# Shaping a nanobody against the chemotaxis protein CheW

A protein surface that mixes hydrophobic side chains, charges and exposed backbone poses a problem of matching. A binder must cover the nonpolar groups while giving the polar ones partners to replace the water they lose. The site considered here, on the chemotaxis protein CheW from Desulfotomaculum sp., is such a surface, built mostly from β-strands with a short helical segment.

The target sequence is: MGQKQAVIFELDKVLYGIDIIEVQEIIRMVEITPVAESEFSTEGIVNLRGQVIPVMNLCRRLNLTTKDPDKDSRIIVTEHNGIKTGLVVDRVLEVGTYDEACTAPPGEIGFESRYLREIVKKQNNLWLILSLQELHQ

The starting nanobody is: QVKLQESGGGLVQPGESLTLSCAVSVRLSSSIILGWYRQAPGKQREMVASITYGGRAIYLDSVKGRFTVSRDNTKNTVKLQMNSLKPEDTAIYYCNAKLFRGGELYHYWGQGTQVTVSS

This is the structural model for those sequences.
């Protein structure tokens, strides 16, 4: 009963996650229309079946190395508080299942970031679970 | 190929209850998120409830406290218990599965079941 699930993806070779229940779609890269005077982390907008969705470059938001999209790049369409946002990521891997007992707060293991909700300790990996609420502030 | 079949819709009076059920054609796994959506005449389809393999659920604000989603992973079913029904709950209700596989996310939909709450 204490199990949680996240979509696990890669940013700059590091594993991150977003709570699976907040993920609406995972789409291949499409042409993103730039928006004038947008924030640094904003890539622009996409038209998804008639719906205009803002798209954020997640590497820029987290101050990570940004690369040109390739065949593995994806847009994760999330919904939080009724608002859809696309997140550009380097590669989507899996749905990860984890027990709440295997989590730690970011500061406990030396990772401090306002954007992290929790860190999942796997035997050979860490998953950095993001807070959509913080990403949008 | 995921096939979804809803049942349990009908005509009820305000304040009454209904239980919707959905049979899913594949074994339920941790990669499948199940849910219920509804579409009223002239409106866009909206999420009513979603539930993970582990039983964590989220709800449309207007149904919180009245509706409960549950899933039975051994019987491959998802249910929506709808209590204290109101005329505004009148809609076609669709069962939905989100399947994560190979880095992709796929949506599958049932044919829908009508729920009508008389005024």
């Amino acid at each position: 009963m204490g199990q949680k699930q996240a979509v696990i993806f890669e940013l700059d070779k590091v594993l991150y996650g977003i709570d699976i229940i907040e993920v609406q779609e995972i789409i291949r890269m499409v042409e993103i229309t730039p928006v004038a005077e947008s924030e640094f982390s904003t890539e622009g907008i996409v038209n998804l079946r008639g719906q205009v969705i803002p798209v954020m470059n997640l590497c820029r938001r987290l101050n990570l190395t940004t690369k040109d999209p390739d065949k593995d790049s994806r847009i994760i369409v999330t919904e939080h508080n009724g608002i859809k946002t696309g997140l550009v990521v380097d590669r989507v891997l899996e749905v990860g299942t984890y027990d709440e007992a295997c989590t730690a707060p970011p500061g406990e293991i030396g990772f401090e970031s306002r954007y992290l909700r929790e860190i999942v300790k796997k035997q050979n990996n860490l998953w950095l679970i993001l807070s959509l609420q913080e990403l949008h502030q | 190929q995921v096939k979804l079949q809803e049942s349990g819709g009908g005509l009820v009076q305000p304040g009454e209850s209904l239980t919707l059920s959905c049979a899913v054609s594949v074994r339920l796994s941790s990669s499948i998120i199940l849910g219920w959506y509804r579409q009223a005449p002239g409106k866009q389809r909206e999420m009513v409830a979603s539930i993970t393999y582990g039983g964590r659920a989220i709800y449309l604000d207007s149904v919180k406290g009245r509706f409960t989603v549950s899933r039975d992973n051994t019987k491959n079913t998802v249910k929506l218990q709808m209590n204290s029904l109101k005329p505004e709950d009148t809609a076609i209700y669709y069962c939905n599965a989100k399947l994560f596989r190979g880095g992709e996310l796929y949506h599958y939909w049932g044919q829908g079941t009508q729920v009508t709450v008389s005024s």

All structures and binding outcomes here are computed predictions, not measurements. Numbering runs sequentially along each chain and follows no antibody scheme. Residues belong to the nanobody unless assigned to CheW, the target.

All three binding loops of the starting design meet CheW. In CDR1, Ile33 rests on target Ile20. In CDR2, Ser50, Thr52 and Ile58 gather around target Ile21, and Arg56 pairs with target Asp19. CDR3 follows the target from Val23 to Ile26, and its Glu104 forms a salt bridge with target Arg74. Each variant is made from the best design so far and compared with it.

## Ser30 to Tyr and Arg56 to Leu

With Ser30 changed to Tyr and Arg56 to Leu, predicted affinity decreases sharply, and the starting design stays. Originally, the Ser30 backbone hydrogen-bonds to target Gln5, and Arg56 forms its salt bridge with target Asp19. The variant cannot be placed reliably on CheW. Leucine cannot replace an ion pair, and tyrosine needs more room than serine, so either mutation could be responsible.

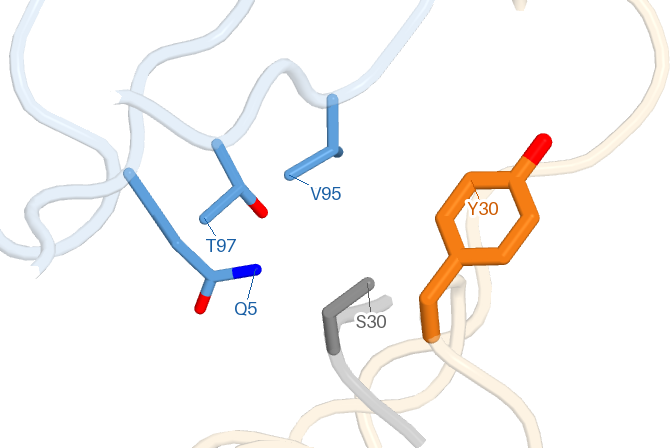
Ser30 to Tyr, with the old side chain in gray, the new one in orange, and target Gln5, Val95 and Thr97 in blue. The close-ups each come from a single predicted structure, whose polar contacts are dashed; the text goes by what most predictions agree on, which may be fewer bonds.

## Phe100 to Ile

The Phe100 to Ile variant is predicted to bind far more weakly and is set aside. In CDR3, the phenyl ring covers a hydrophobic patch made of target Val7, Ile26 and Val95. With isoleucine, no dependable binding geometry emerges. Hydrophobic character alone seems insufficient, perhaps because a smaller, branched side chain cannot span the same surface.

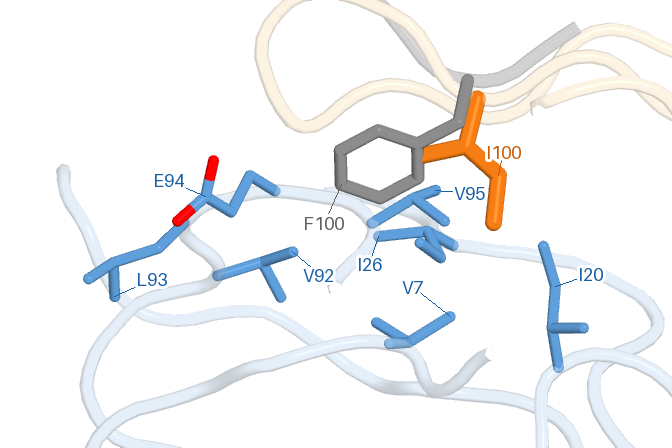
Phe100 to Ile among target residues including Val7, Ile26, Val92 and Val95.

## Ile58 to Ala and His107 to Glu

Mutating Ile58 to Ala and His107 to Glu greatly decreases predicted affinity, so neither is kept. Ile58 lies against target Ile21, while His107 in CDR3 hydrogen-bonds to the backbone of target Gln24. The variant's position is too uncertain to assign new contacts. Alanine offers less nonpolar surface, and a carboxylate cannot donate a hydrogen bond, but this pairing does not separate the two effects.

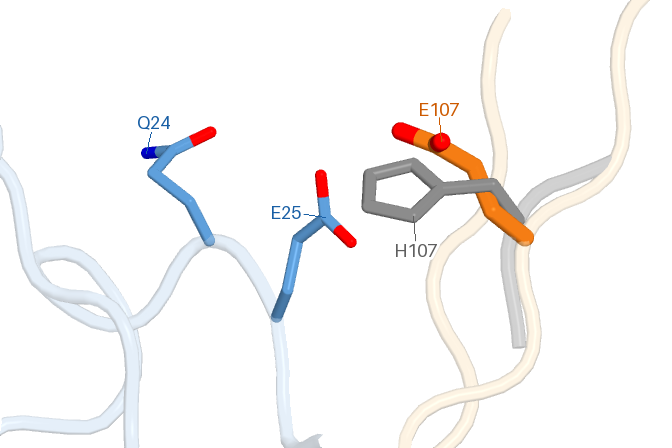
His107 to Glu beside target Gln24 and Glu25, with the variant superimposed on the earlier design's pose.

## Ser30 to Gln

When Ser30 is changed to Gln, the nanobody is predicted to bind more tightly, making this the best design so far. Serine reaches target Gln5 through a backbone hydrogen bond. Glutamine both hydrogen-bonds to that residue and lies against it. Its longer, amide-tipped side chain plausibly suits a neighbor that can also donate and accept hydrogen bonds.

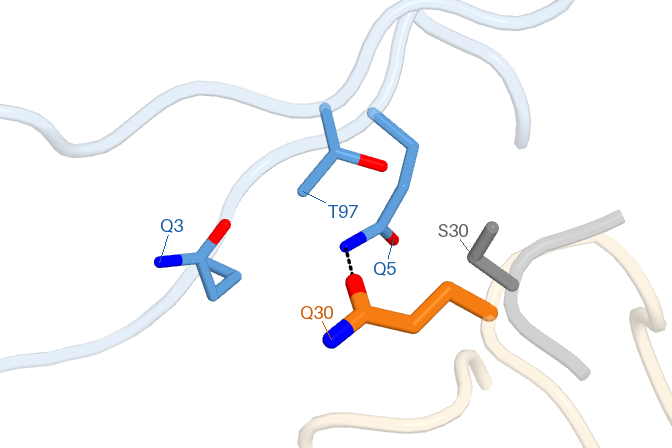
Ser30 to Gln near target Gln3, Gln5 and Thr97.

## Ala57 to Leu and Lys98 to Leu

Together, Ala57 to Leu and Lys98 to Leu bring a large decrease in predicted affinity, and both are dropped. Ala57 in CDR2 only grazes target Ile21, whereas Lys98 in CDR3 hydrogen-bonds to the backbone of target Val23. The variant yields no trustworthy complex. Leucine at position 98 may leave a backbone carbonyl unpartnered, although added bulk at position 57 could also be at fault.

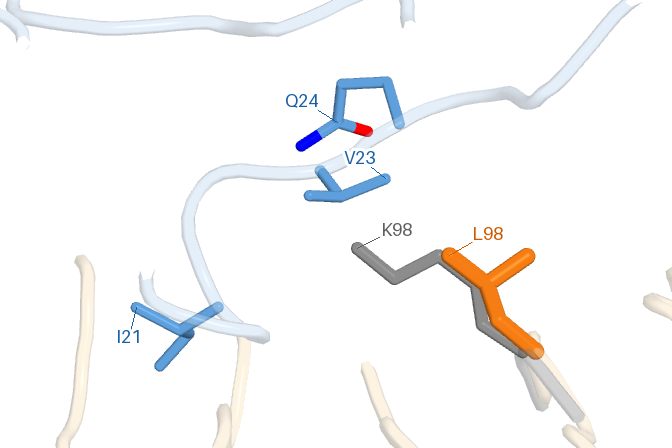
Lys98 to Leu near target Ile21, Val23 and Gln24, with the variant superimposed on the earlier design's pose.

## Leu105 to Met

Predicted affinity increases on changing Leu105 to Met, and the mutation is carried forward. Leucine at this CDR3 position contacts target Gln24, Glu25 and Ile26. Methionine reaches target Ile20 and Ile26, and its backbone hydrogen-bonds to that of target Ile26. The flexible, unbranched chain may let the loop settle closer to the strand.

Other contacts shift too. Glu104 meets target Arg28, Tyr106 meets target Ile27, and the Tyr53 backbone bonds to target Gln5. Meanwhile, Gln30 lets go of target Gln5, and Tyr37 loses a hydrogen bond to target Gln24.

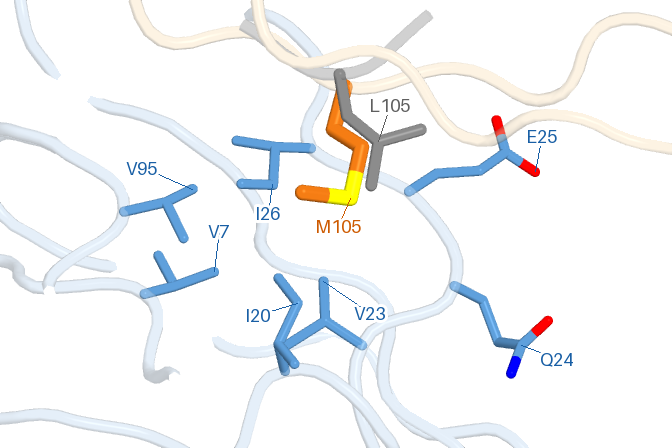
Leu105 to Met among target residues including Ile20, Gln24, Glu25 and Ile26.

## Tyr106 to Phe

Changing Tyr106 to Phe leaves predicted affinity about the same, so tyrosine stays. Either ring at this CDR3 position rests on target Ile27, which suggests that the hydroxyl contributes little. A new hydrogen bond from the Gly103 backbone to target Arg74 brings no evident advantage.

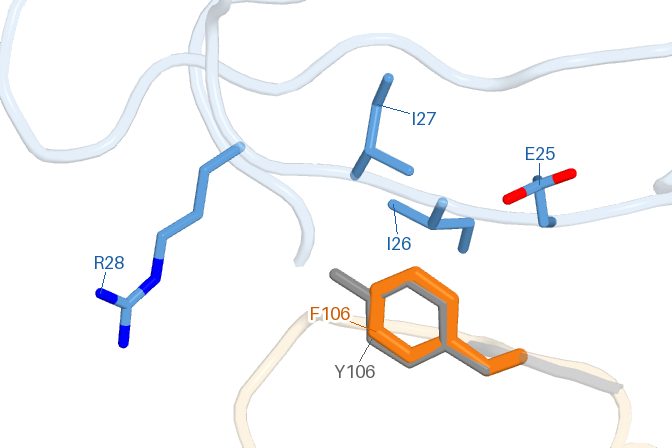
Tyr106 to Phe alongside target Glu25, Ile26, Ile27 and Arg28.

## Ile32 to Met

The Ile32 to Met variant is predicted to bind much more weakly and is discarded. Neither side chain at this CDR1 position touches CheW consistently. Even so, Met105 loses its backbone bond to target Ile26, Tyr53 loses its bond to target Gln5, and Glu104 trades contact with target Arg28 for a salt bridge with target Arg74. Direct contacts at position 32 do not explain the result; isoleucine may support the loops from within.

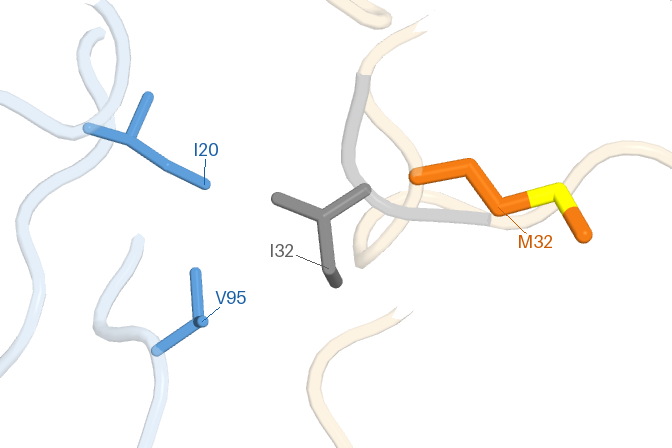
Ile32 to Met, shown with target Ile20 and Val95.

## Gly54 to Ser and Met105 to Leu

Combining Gly54 to Ser with Met105 to Leu decreases predicted affinity, and the best design so far is unchanged. In CDR2, glycine only brushes target Gln3 and Gln5, while serine hydrogen-bonds to the target Gln3 backbone. Leu105 returns to its earlier contacts, giving up target Ile20 and the backbone bond to target Ile26. Neighboring contacts with target Ile27 and Arg28 also disappear, although Gln30 and Tyr37 gain hydrogen bonds. Given the earlier single mutation at position 105, the reversion is the likelier cause, but serine's own effect is unknown.

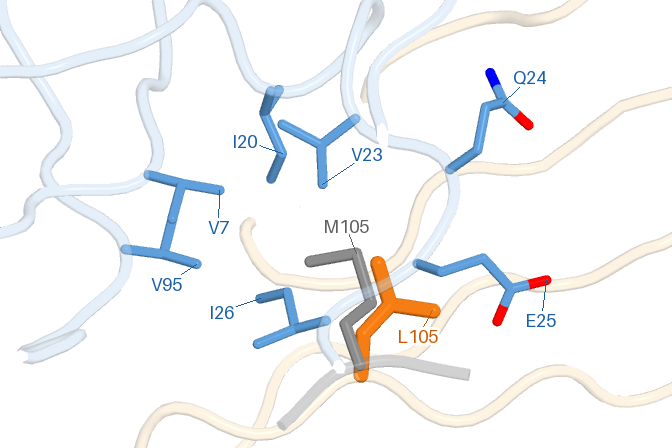
Met105 to Leu among target residues including Ile20, Gln24, Glu25 and Ile26.

## Ser31 to Thr

With Ser31 mutated to Thr, the design is predicted to bind more tightly and becomes the best so far. Serine in this CDR1 position has no stable target contact, but threonine rests against target Val95. Its extra methyl group probably extends coverage of the hydrophobic patch. Thr52 also replaces the Tyr53 backbone as a hydrogen-bond partner of target Gln5, and His107 gains contact with target Glu25.

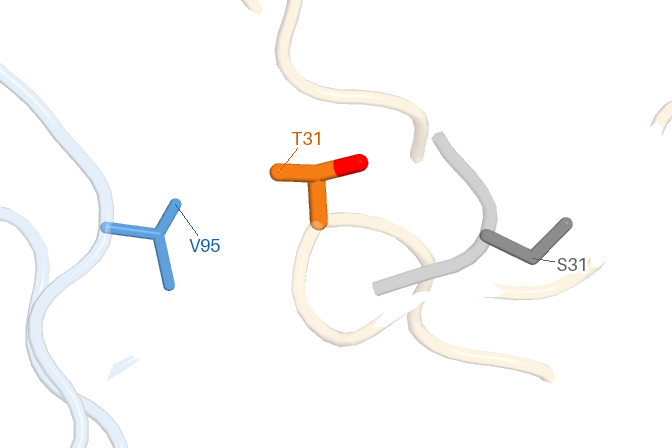
Ser31 to Thr beside target Val95, with the old binder superimposed on the new pose.

## Tyr53 to Ala

Predicted affinity is essentially unchanged by Tyr53 to Ala, which is not adopted. The CDR2 tyrosine hardly reaches target Gln5, and alanine bonds to that residue through its backbone. Ile32 gains contact with target Ile20 and Val95, and Gly54 with the target Gln3 backbone, while Gln30, Thr31 and Thr52 lose contacts. The ring appears dispensable, with the rearrangements roughly cancelling.

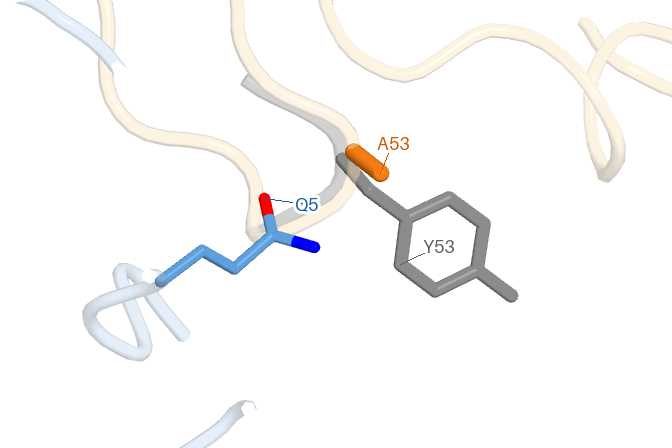
Tyr53 to Ala next to target Gln5.

## Ile58 to Leu

The Ile58 to Leu variant is predicted to bind about as tightly as before, so isoleucine remains. Both isomers lie against target Ile21, although Arg56 loses its own contact with that residue. This position seems to accept either branching pattern in a hydrophobic side chain of this size.

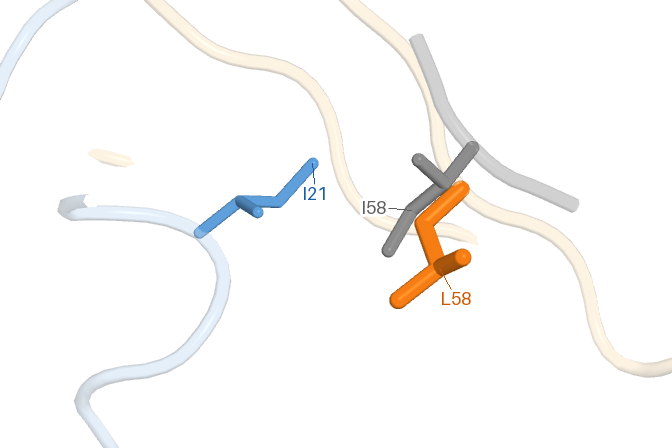
Ile58 to Leu next to target Ile21.

## Thr31 to Ile

Mutating Thr31 to Ile decreases predicted affinity, and threonine is retained. Although more hydrophobic, isoleucine fails to hold threonine's contact with target Val95. Ile32 instead meets target Ile20 and Val95, while hydrogen bonds from Gln30 to target Thr97 and from Thr52 to target Gln5 are lost. Since threonine outperforms both serine and isoleucine, fit probably matters more here than hydrophobicity.

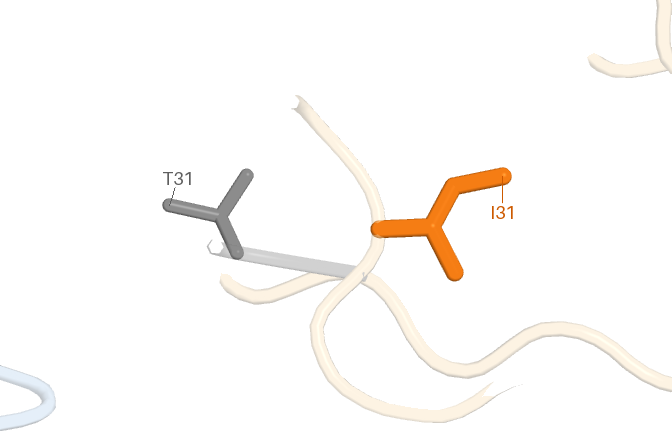
Thr31 to Ile, with the old binder superimposed on the new pose and no target residue near enough to draw.

## Arg56 to Tyr

When Arg56 is changed to Tyr, the nanobody is predicted to bind more weakly, so arginine stays. Arginine lies along target Lys4 and Ile21 and pairs with target Asp19. Tyrosine keeps the first two contacts and adds target Gly2, but cannot form the salt bridge. Thr31 also loses touch with target Val95. Aromatic packing apparently does not make up for the missing charge.

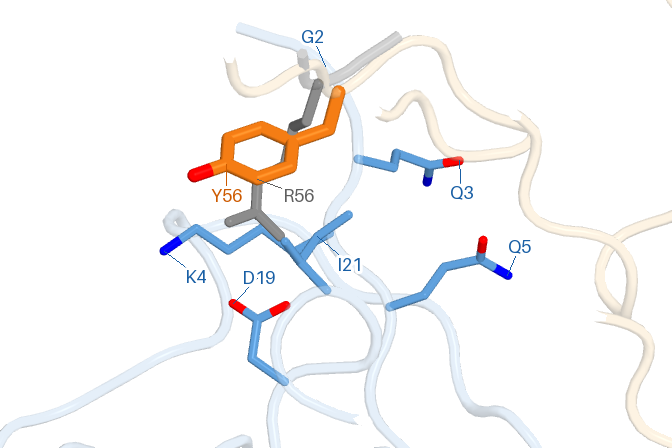
Arg56 to Tyr among target residues including Gly2, Lys4, Asp19 and Ile21.

## Phe100 to Arg

A steep decrease in predicted affinity follows Phe100 to Arg, and the mutation is rejected. In the best design so far, the ring contacts target Ile26, Val92, Glu94 and Val95. The arginine variant has no reliably modelled position. Although target Glu94 offers an opposite charge, placing a guanidinium group on this largely nonpolar patch is probably too costly.

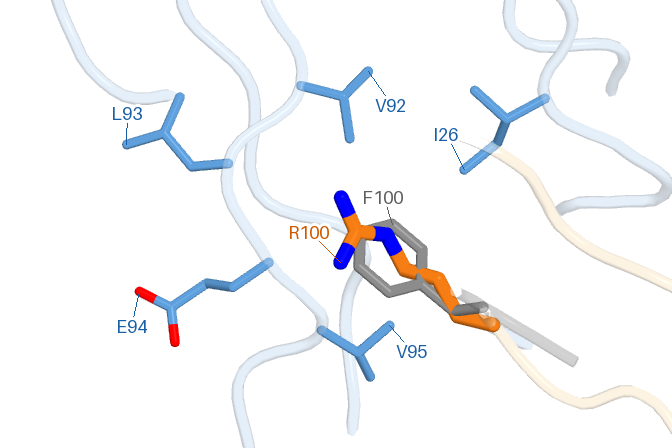
Phe100 to Arg near target Ile26, Val92, Leu93, Glu94 and Val95.

## Arg56 to Ser

The Arg56 to Ser variant is predicted to bind far more weakly and is not kept. Serine gives up target Lys4, Asp19 and Ile21 and touches target Thr97 instead, suggesting that the binder has shifted. Gln30, Thr31 and Thr52 lose contacts as well. Serine may fare worse than tyrosine because it forfeits arginine's packing along with its charge.

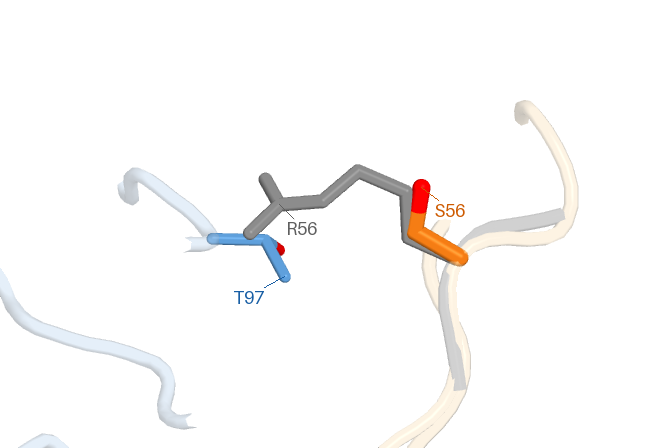
Arg56 to Ser beside target Thr97, with the old binder superimposed on the new pose.

## Gly54 to Asp and Leu99 to Arg

Predicted affinity increases with Gly54 to Asp and Leu99 to Arg, and both are carried forward. Where glycine only skims the target, aspartate hydrogen-bonds to target Gln5, whose amide is a natural donor for a carboxylate. Gln30 regains contact with that glutamine but loses its bond to target Thr97. Thr52 gives up its bond to target Gln5, and Arg56 leaves target Ile21. Position 99 in CDR3 makes no consistent contact as either residue, but it could act indirectly, so the gain belongs to the pair.

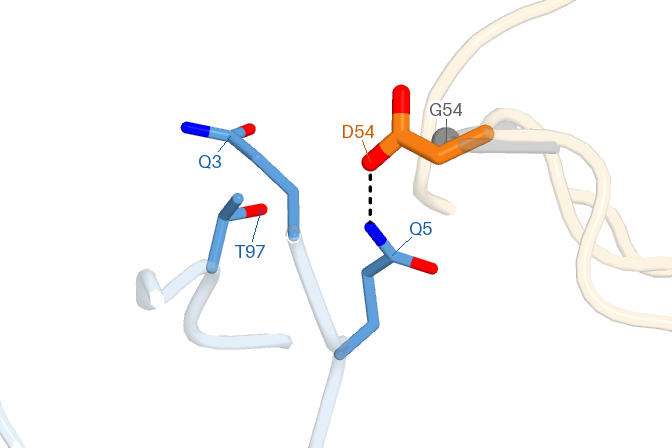
Gly54 to Asp near target Gln3, Gln5 and Thr97.

## His107 to Glu

On its own, His107 to Glu greatly decreases predicted affinity, and histidine stays. Histidine hydrogen-bonds to both the backbone and side chain of target Gln24 and lies against target Glu25. Glutamate scarcely reaches target Gln24, and Lys98 loses its bond to the target Val23 backbone. Lost hydrogen bonds and repulsion from target Glu25 are plausible causes. This mutation could account for the earlier result with Ile58 to Ala, leaving that alanine's effect unresolved.

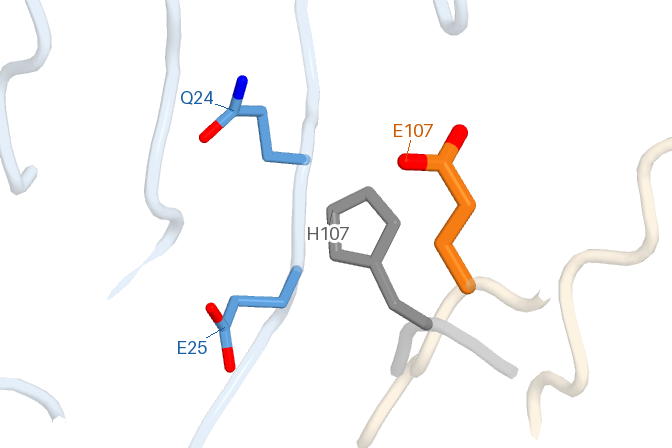
His107 to Glu beside target Gln24 and Glu25.

## The resulting design and what CheW favors

The best design overall carries Ser30 to Gln, Ser31 to Thr, Gly54 to Asp, Leu99 to Arg and Leu105 to Met. It is predicted to bind far more tightly than the starting nanobody, and its interface is modelled with confidence.

Its sequence is: QVKLQESGGGLVQPGESLTLSCAVSVRLSQTIILGWYRQAPGKQREMVASITYDGRAIYLDSVKGRFTVSRDNTKNTVKLQMNSLKPEDTAIYYCNAKRFRGGEMYHYWGQGTQVTVSS

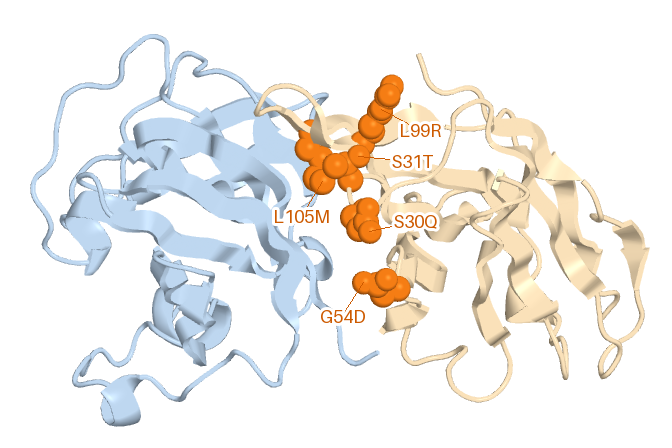
The whole final complex, with CheW in pale blue, the nanobody in pale orange, and side chains that differ from the start as orange spheres.

The predictions favor a hydrophobic center of particular shape: aromatic Phe100 over target Ile26, Val92 and Val95, flexible Met105 reaching target Ile20 while pairing with the target Ile26 backbone, and small Thr31 beside target Val95. Ile33, Thr52 and Ile58 cover the target's helical Ile20 and Ile21.

Around that center, they favor matched polar partners. Long, positive Arg56 pairs with target Asp19, and negative Glu104 with target Arg28. Lys98 and His107 supply hydrogen bonds to target Val23 and Gln24. Gln30 and Asp54 meet target Gln5, although the aspartate is supported only in combination with Arg99.

The predictions tolerate Ala53, Leu58 and Phe106 without gain. They argue against a branched aliphatic or positive residue at position 100, loss of the charge at 56, an acid at 107, a bulkier residue at 31, and methionine in place of Ile32, where even a side chain with no consistent target contact appears to shape the interface.